User: How can an antibody grip a surface that mixes acidic and basic side chains with exposed hydrophobic ones? The target is an HTH arsR-type domain-containing protein from Syntrophobacteraceae.

Target: MSENSLTVLETEQLQRAADILKTVAHPTRLQIIDLLEQGERTVSELCQSLGTQQPYTSQQLNLMKSKGILSSRREGNQVYYAIANYSVVKVIRCVRQQVGGAEKGAEECVKEFNSKPSS

Starting antibody Fv: VH: QVQLVQSGAEVKKPGESVKVSCKASGYTYGLNVIHWVRQAPGQGLEWMGWIFFGVGLKQYNEKFKGRVTITADKSTSTAYMELSSLRSEDTAVYYCARLRLLSGYWGQGTTVTVSS VL: DIQMTQSPSSLSASVGDRVTITCKASQNNIRRLAWYQQKPGKAPKLLISSGSYLASGVPSRFSGSGSGTDFTLTISSLQPEDFATYFCQQFRFRRFTFGQGTKVEIK

Folding the sequences together gives this model.
Amino acid sequence: MSENSLTVLETEQLQRAADILKTVAHPTRLQIIDLLEQGERTVSELCQSLGTQQPYTSQQLNLMKSKGILSSRREGNQVYYAIANYSVVKVIRCVRQQVGGAEKGAEECVKEFNSKPSS
Amino acid sequence: QVQLVQSGAEVKKPGESVKVSCKASGYTYGLNVIHWVRQAPGQGLEWMGWIFFGVGLKQYNEKFKGRVTITADKSTSTAYMELSSLRSEDTAVYYCARLRLLSGYWGQGTTVTVSS
Amino acid sequence: DIQMTQSPSSLSASVGDRVTITCKASQNNIRRLAWYQQKPGKAPKLLISSGSYLASGVPSRFSGSGSGTDFTLTISSLQPEDFATYFCQQFRFRRFTFGQGTKVEIK
């Protein structure tokens, strides 16, 4: 693996990235993120999709929200969750792409991870 | 890779219905949202609705409410869009699409011509 | 529903020109604004996600900016393959709306 992309990260950025990775390193949380890439969802919709119980699902959502990975909004009696951290989406895409072939994808994934929006 | 393959072109008369299919492949793990978007000749894109395969949740553009029905068959990974009471202004290319935050996959489009 | 108004409706430009297209939303609750490119006879292609994130494989001459109700797509140096129609697209309350499009033509 090339270290060129990693050498530009500051210590605080590395700690932040590690915390995000720890948070998303869970099958249910990865499934939630995959569903939310396709649109915002309520807890009930996520439960139905995943076959999970609402208290458990709410715990996963609240954890990811507390880490800034997700955001929520209220509309009437419903709470809708959405992706707030688009770098998480980029990292997960890289992992999916590399499952069957790891030789050159890591460098491209790090480039995409370091690519920040202008704002 | 995700691929979306749509059914062939249709010629219809006013008052009839049309049902367009969209088969998704490159799949996966089961839970996908498919959007339907149309484009009349020389015009822009118009979102019609989406369906969430795994649980059958749907959202329609209110402009088409009452005339559009979006369904899915999870066992064949196929979505359907049916538009009833066709009018000449429904002449368009109808696309299915899988729209995600950082990527989008579109079907090849299905031309529907409504003429008397 | 949120209305998306693009400006201009069309423009003529030469290779190498800097092109700017704007998209204005009727409300300020835009969560996800995207930019698409469409060539004649082809399905739209995603260029920019969420106002500023470049989609995979899109050249760096494309950039997006803006927030609230006003958004801009910029092509820093127009190439022959960039003559196409560009659409903004927004997402709010689980509904999608496209702008009417901006046609970029060869001058």

Advisor: It has to cover the greasy parts while finding partners for any polar groups it buries. All structures and binding outcomes here are computational estimates, and none has been measured. Numbering is sequential along each chain. Residues marked heavy or light are the antibody's, and the rest are the target's. Each step builds on the incumbent, the best design so far.

User: What do heavy L31I, light R31V and light F91R do?

Advisor: Predicted binding is about the same, so the starting design stays. In CDR-H1, heavy Ile31 loses leucine's packing on Ser49 but keeps the backbone hydrogen bond to Gln38. Light Val31 no longer brushes Tyr86, and light Arg91 gives up packing on Glu40. New hydrogen bonds from light Arg32 to Tyr86 and the Ile83 backbone may compensate.

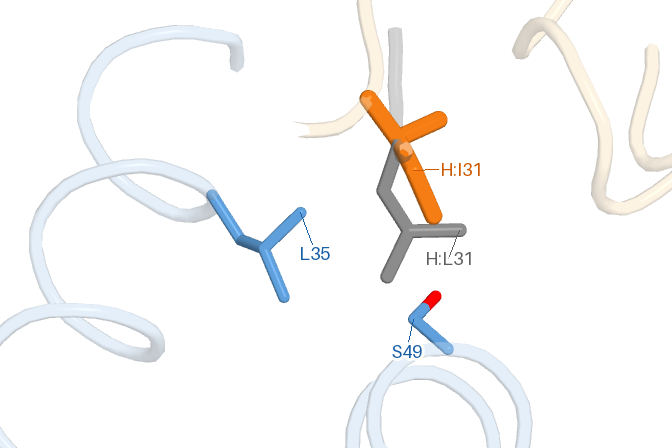
Heavy L31I near Leu35 and Ser49, with the old side chain gray, the new one orange and target residues blue. Each close-up shows one of several predicted models, with close polar atoms joined by dashes; the discussion ignores those that don't recur across predictions.

User: And heavy S103Q with light Y53M?

Advisor: They are predicted to impair binding severely, leaving no reliable pose. Heavy Ser103 only grazes Arg93, while light Tyr53, in CDR-L2, rests against Tyr86 and Pro117. Methionine may replace that flat ring poorly, or glutamine may crowd CDR-H3.

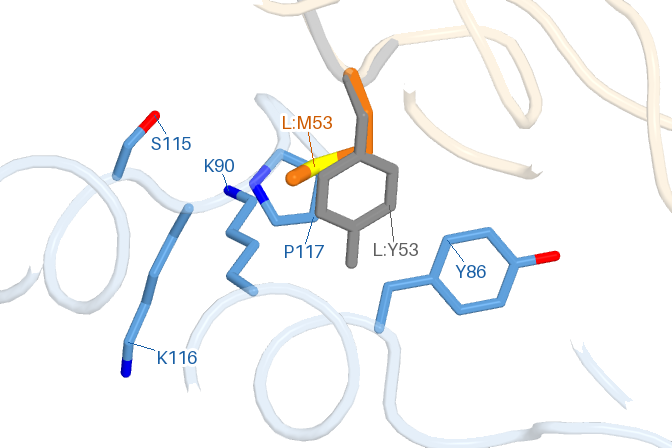
Light Y53M laid onto the earlier pose, near Tyr86, Lys90 and Pro117.

User: What about heavy S103A, light S50D and light R94F?

Advisor: Predicted binding barely changes, and the incumbent stays. The antibody sits differently, though. Light Arg94's salt bridge to Glu45 is gone, and the phenylalanine lies against Leu30, Asp34, Val95 and Arg96, a partly hydrophobic patch. Light Asp50 loses serine's hydrogen bond to Tyr86, and heavy Ala103 makes no lasting contact.

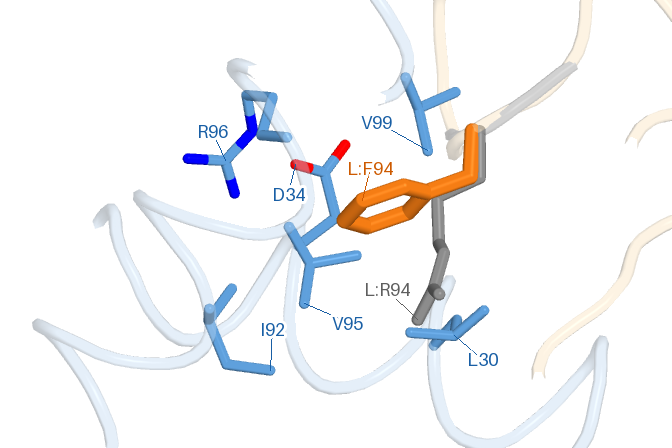
Light R94F, with the old binder laid onto the new pose, near Leu30, Asp34, Val95 and Arg96.

User: How do heavy L31F, heavy L99E and light R31K fare?

Advisor: Predicted binding is much weaker, with no dependable pose. Heavy Leu99 lies at the fringe of Glu37 and Gln38, so glutamate there could be repelled. A ring at heavy 31 might also fit badly beside Ser49, whereas the light edit conserves charge.

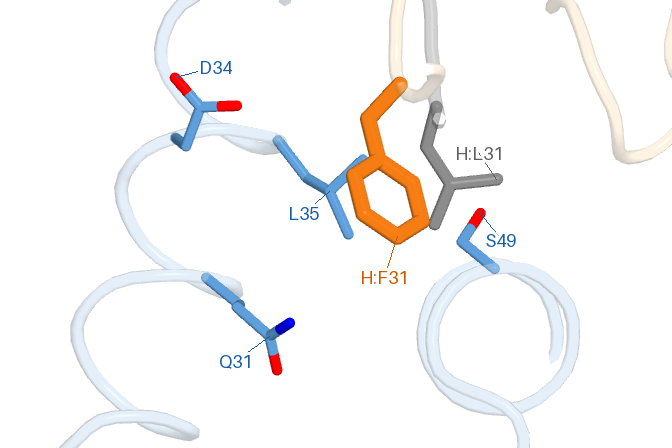
Heavy L31F near Gln31, Asp34, Leu35 and Ser49.

User: Suppose we take heavy R100H, light S56D and light F93Y.

Advisor: That is predicted to weaken binding sharply, and the pose becomes uncertain. Heavy Arg100, in CDR-H3, forms salt bridges with Asp34 and Glu37, which a shorter, mostly neutral histidine would struggle to keep. The light edits could contribute too, as light Ser56 is near Glu112 and light Phe93 touches Glu75.

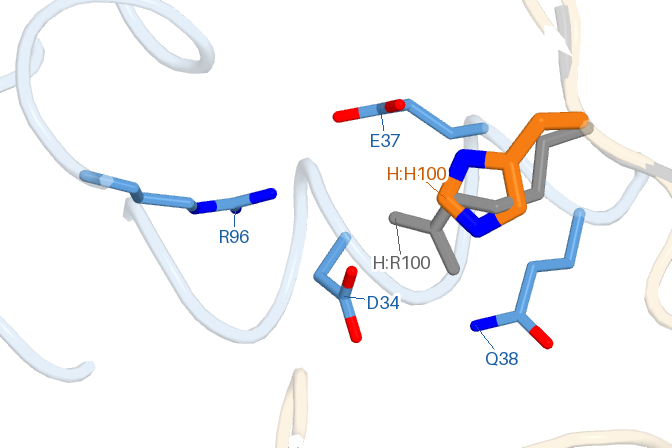
Heavy R100H near Asp34, Glu37, Gln38 and Arg96.

User: What happens with heavy L99N, light R32I and light F91R?

Advisor: Predicted binding is far weaker, without a credible pose. Light F91R was tolerated in the first step, which shifts suspicion to its companions. Yet heavy Leu99 and light Arg32 only skim the target, the latter at Glu40 and Ala82, so their contacts explain little.

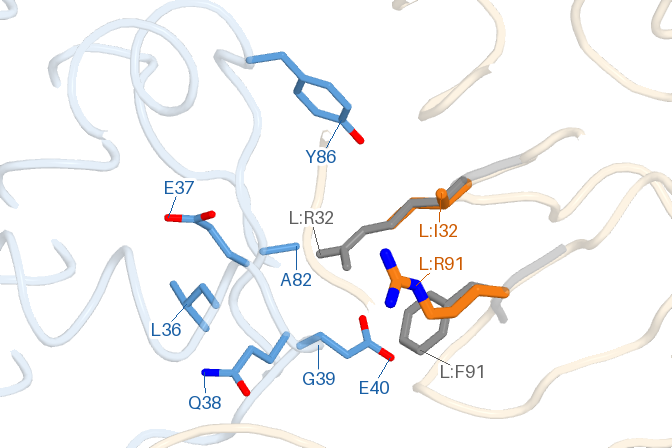
Light R32I and F91R laid onto the earlier pose, near Gly39, Glu40 and Ala82.

User: And heavy Y29D, N32Q and L102Y?

Advisor: Together they are predicted to impair binding greatly, and no clear pose emerges. Heavy Leu102 lies against Val89, Lys90 and Arg93, where tyrosine might bury an unpaired hydroxyl. Heavy Tyr29 and Asn32 contact little or nothing, but changing them could reshape CDR-H1.

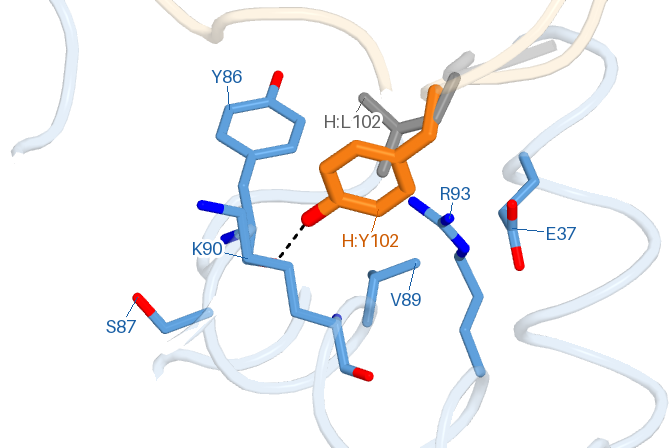
Heavy L102Y near Tyr86, Val89, Lys90 and Arg93.

User: What of heavy F52Y, heavy L102D and light Y53M?

Advisor: Predicted binding is much weaker, and the pose is unresolved. Despite the basic neighbours, aspartate at heavy 102 probably cannot replace leucine's nonpolar packing on Val89. Heavy Phe52, against Leu35, Arg41 and Ser49, changes too, as does light Tyr53, so the cause is unclear.

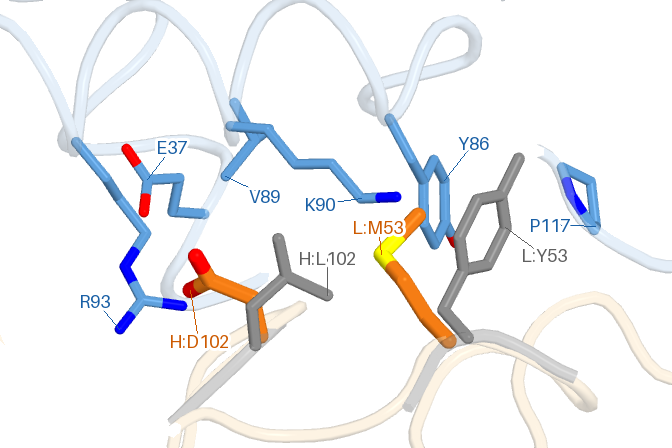
Heavy L102D and light Y53M laid onto the earlier pose, near Tyr86, Val89, Lys90 and Arg93.

User: How about heavy L31V, light Y53G and light S56N?

Advisor: These are predicted to weaken binding heavily, with no trustworthy pose. Glycine removes the ring that meets Tyr86. Valine at heavy 31 resembles the tolerated isoleucine, so the light edits seem likelier causes.

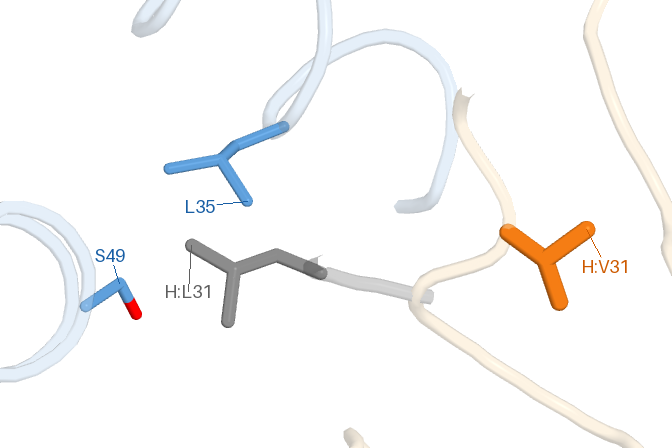
Heavy L31V laid onto the earlier pose, near Leu35 and Ser49.

User: And light Y53G with light S56P?

Advisor: Predicted binding is again far weaker, and the pose is in doubt. Every replacement of light Tyr53 so far accompanies a large loss, suggesting its ring matters. It never changes alone, however, and proline could distort the neighbouring backbone.

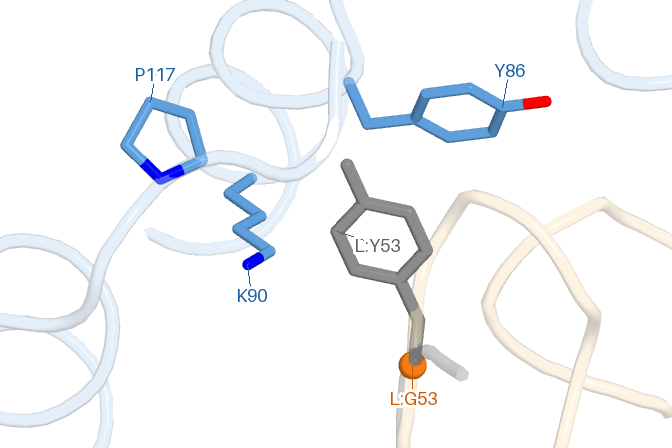
Light Y53G near Tyr86, Lys90 and Pro117.

User: What do heavy L31N, light A55Q and light R92K do?

Advisor: They are predicted to improve binding, and this becomes the incumbent. Heavy Asn31 keeps the backbone bond to Gln38, and neither light position touches the target steadily. Heavy Arg100 gains a hydrogen bond to the Asp34 backbone, while light Ser50 loses its bond to Tyr86 and other packing slips. The contacts don't clearly explain the gain.

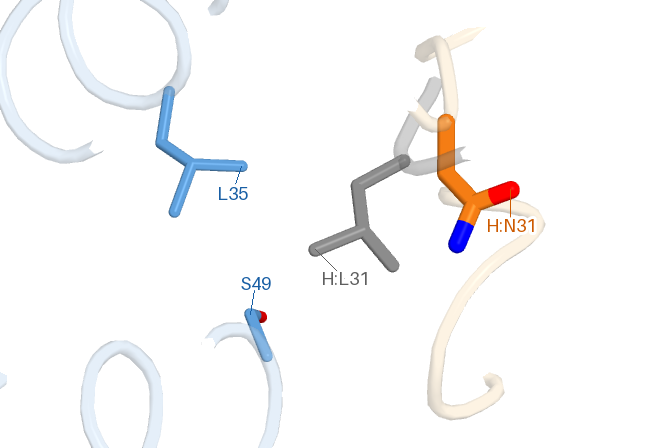
Heavy L31N near Leu35 and Ser49.

User: What about heavy N31D and R100D?

Advisor: Predicted binding is weaker. Heavy Asp31 adds a hydrogen bond to Ser49, but heavy Asp100 forfeits arginine's salt bridges and puts a negative charge beside Glu37. That reversal probably outweighs the new bond.

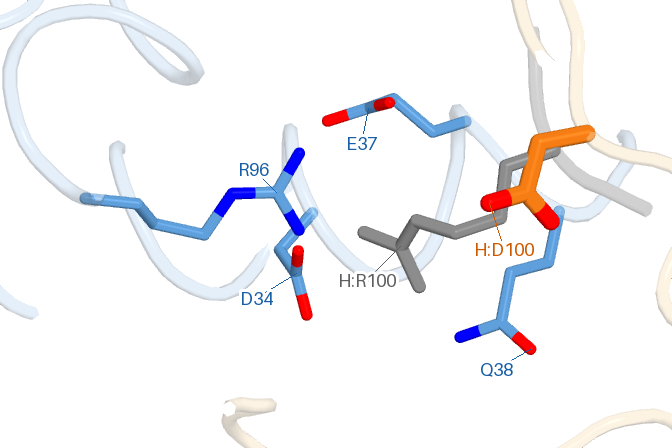
Heavy R100D near Asp34, Glu37, Gln38 and Arg96.

User: And heavy R100P with L101K?

Advisor: The pair is predicted to impair binding drastically, leaving no convincing pose. Proline cannot form arginine's salt bridges. Heavy Leu101 bonds backbone to backbone with Glu37 and nestles against Ile83, Tyr86 and Val89, where lysine would likely bury a charge.

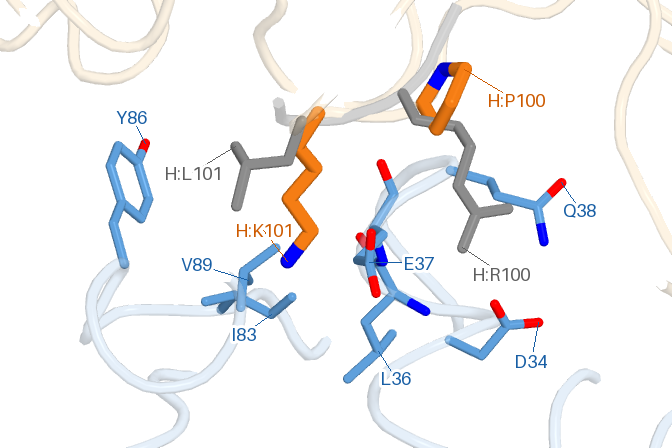
Heavy R100P and L101K laid onto the earlier pose, near Asp34, Glu37, Ile83 and Val89.

User: How do heavy S103Y and light F93Q fare?

Advisor: Predicted binding is far weaker, and no pose is dependable. Light Phe93, in CDR-L3, now leans on Arg73, and glutamine removes that ring. Heavy 103 may also lack room: alanine was tolerated, while glutamine and tyrosine both accompany large losses.

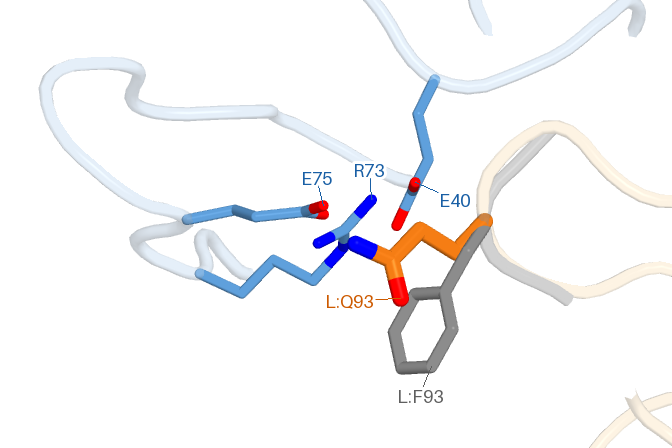
Light F93Q laid onto the earlier pose, near Glu40, Arg73 and Glu75.

User: What happens with light I30N and R32Y?

Advisor: Predicted binding is stronger, and both CDR-L1 edits join the incumbent. Light Ile30 had no lasting contact, but asparagine hydrogen-bonds to Ser71 and the Ile83 backbone. Where arginine only grazed the surface, light Tyr32 covers Gly39 and Ala82 and bonds to the backbones of Leu36 and Ile83. Light Lys92 also gains a backbone bond with Glu40. Satisfying exposed backbone plausibly helps, though the edits' shares are unknown.

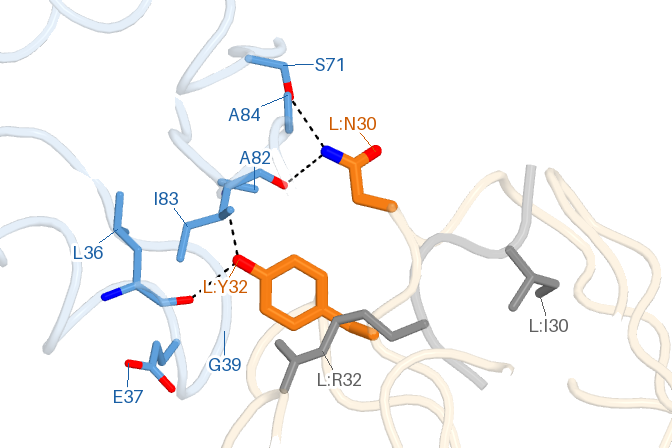
Light R32Y and I30N near Leu36, Gly39, Ser71, Ala82 and Ile83.

User: And heavy F52W, L57G and L102F?

Advisor: They are predicted to strengthen binding and are carried forward. In CDR-H2, heavy Trp52 keeps Ser49 and trades Leu35 for Arg41 and Glu45. Heavy Gly57 drops leucine's contacts with Glu45 and Gln48, perhaps making room for the larger ring. Heavy Phe102 still covers Tyr86, Val89, Lys90 and Arg93, though a backbone bond to Arg93 goes, and heavy Asn31 now bonds to Ser49. No single edit can be credited.

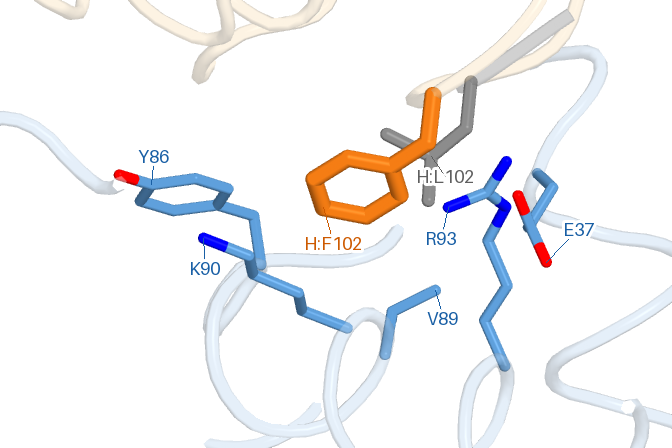
Heavy L102F near Tyr86, Val89, Lys90 and Arg93.

User: Which design is best overall, and what does this target want?

Advisor: The best carries heavy L31N, F52W, L57G and L102F with light I30N, R32Y, A55Q and R92K. Its modelled interface is confident, and its predicted binding is far stronger than at the start.

Final design: VH: QVQLVQSGAEVKKPGESVKVSCKASGYTYGNNVIHWVRQAPGQGLEWMGWIWFGVGGKQYNEKFKGRVTITADKSTSTAYMELSSLRSEDTAVYYCARLRLFSGYWGQGTTVTVSS VL: DIQMTQSPSSLSASVGDRVTITCKASQNNNRYLAWYQQKPGKAPKLLISSGSYLQSGVPSRFSGSGSGTDFTLTISSLQPEDFATYFCQQFKFRRFTFGQGTKVEIK

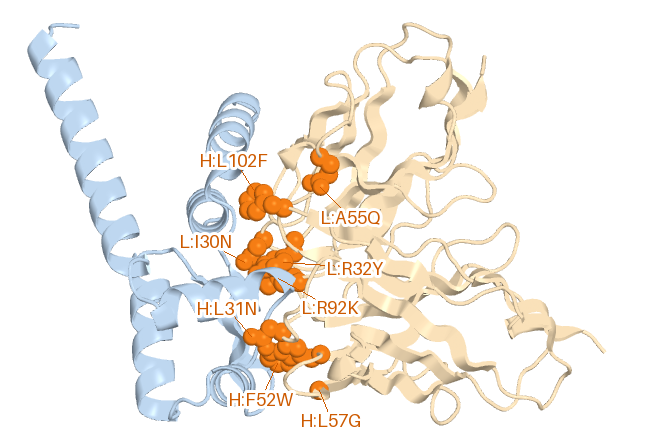
The final complex, with the target pale blue, the antibody pale orange and side chains that differ from the start as orange spheres.

The predictions favor a CDR-H3 with arginine at heavy 100 for Asp34 and Glu37, followed by nonpolar side chains at heavy 101 and 102 against Ile83, Val89 and their neighbours. Around it, they favor asparagine at heavy 31 near Gln38 and Ser49, and tryptophan at heavy 52, paired with glycine at heavy 57. Light Asn30 and Tyr32 supply hydrogen bonds to exposed target backbone, light Arg94 pairs with Glu45, and light Tyr53 ends up against Lys90 and Glu112.

They disfavor replacing heavy Arg100 or light Tyr53, charges at heavy 101 or 102, polar residues at heavy 99 and bulk at heavy 103. Since edits always came in groups, each preference remains an inference.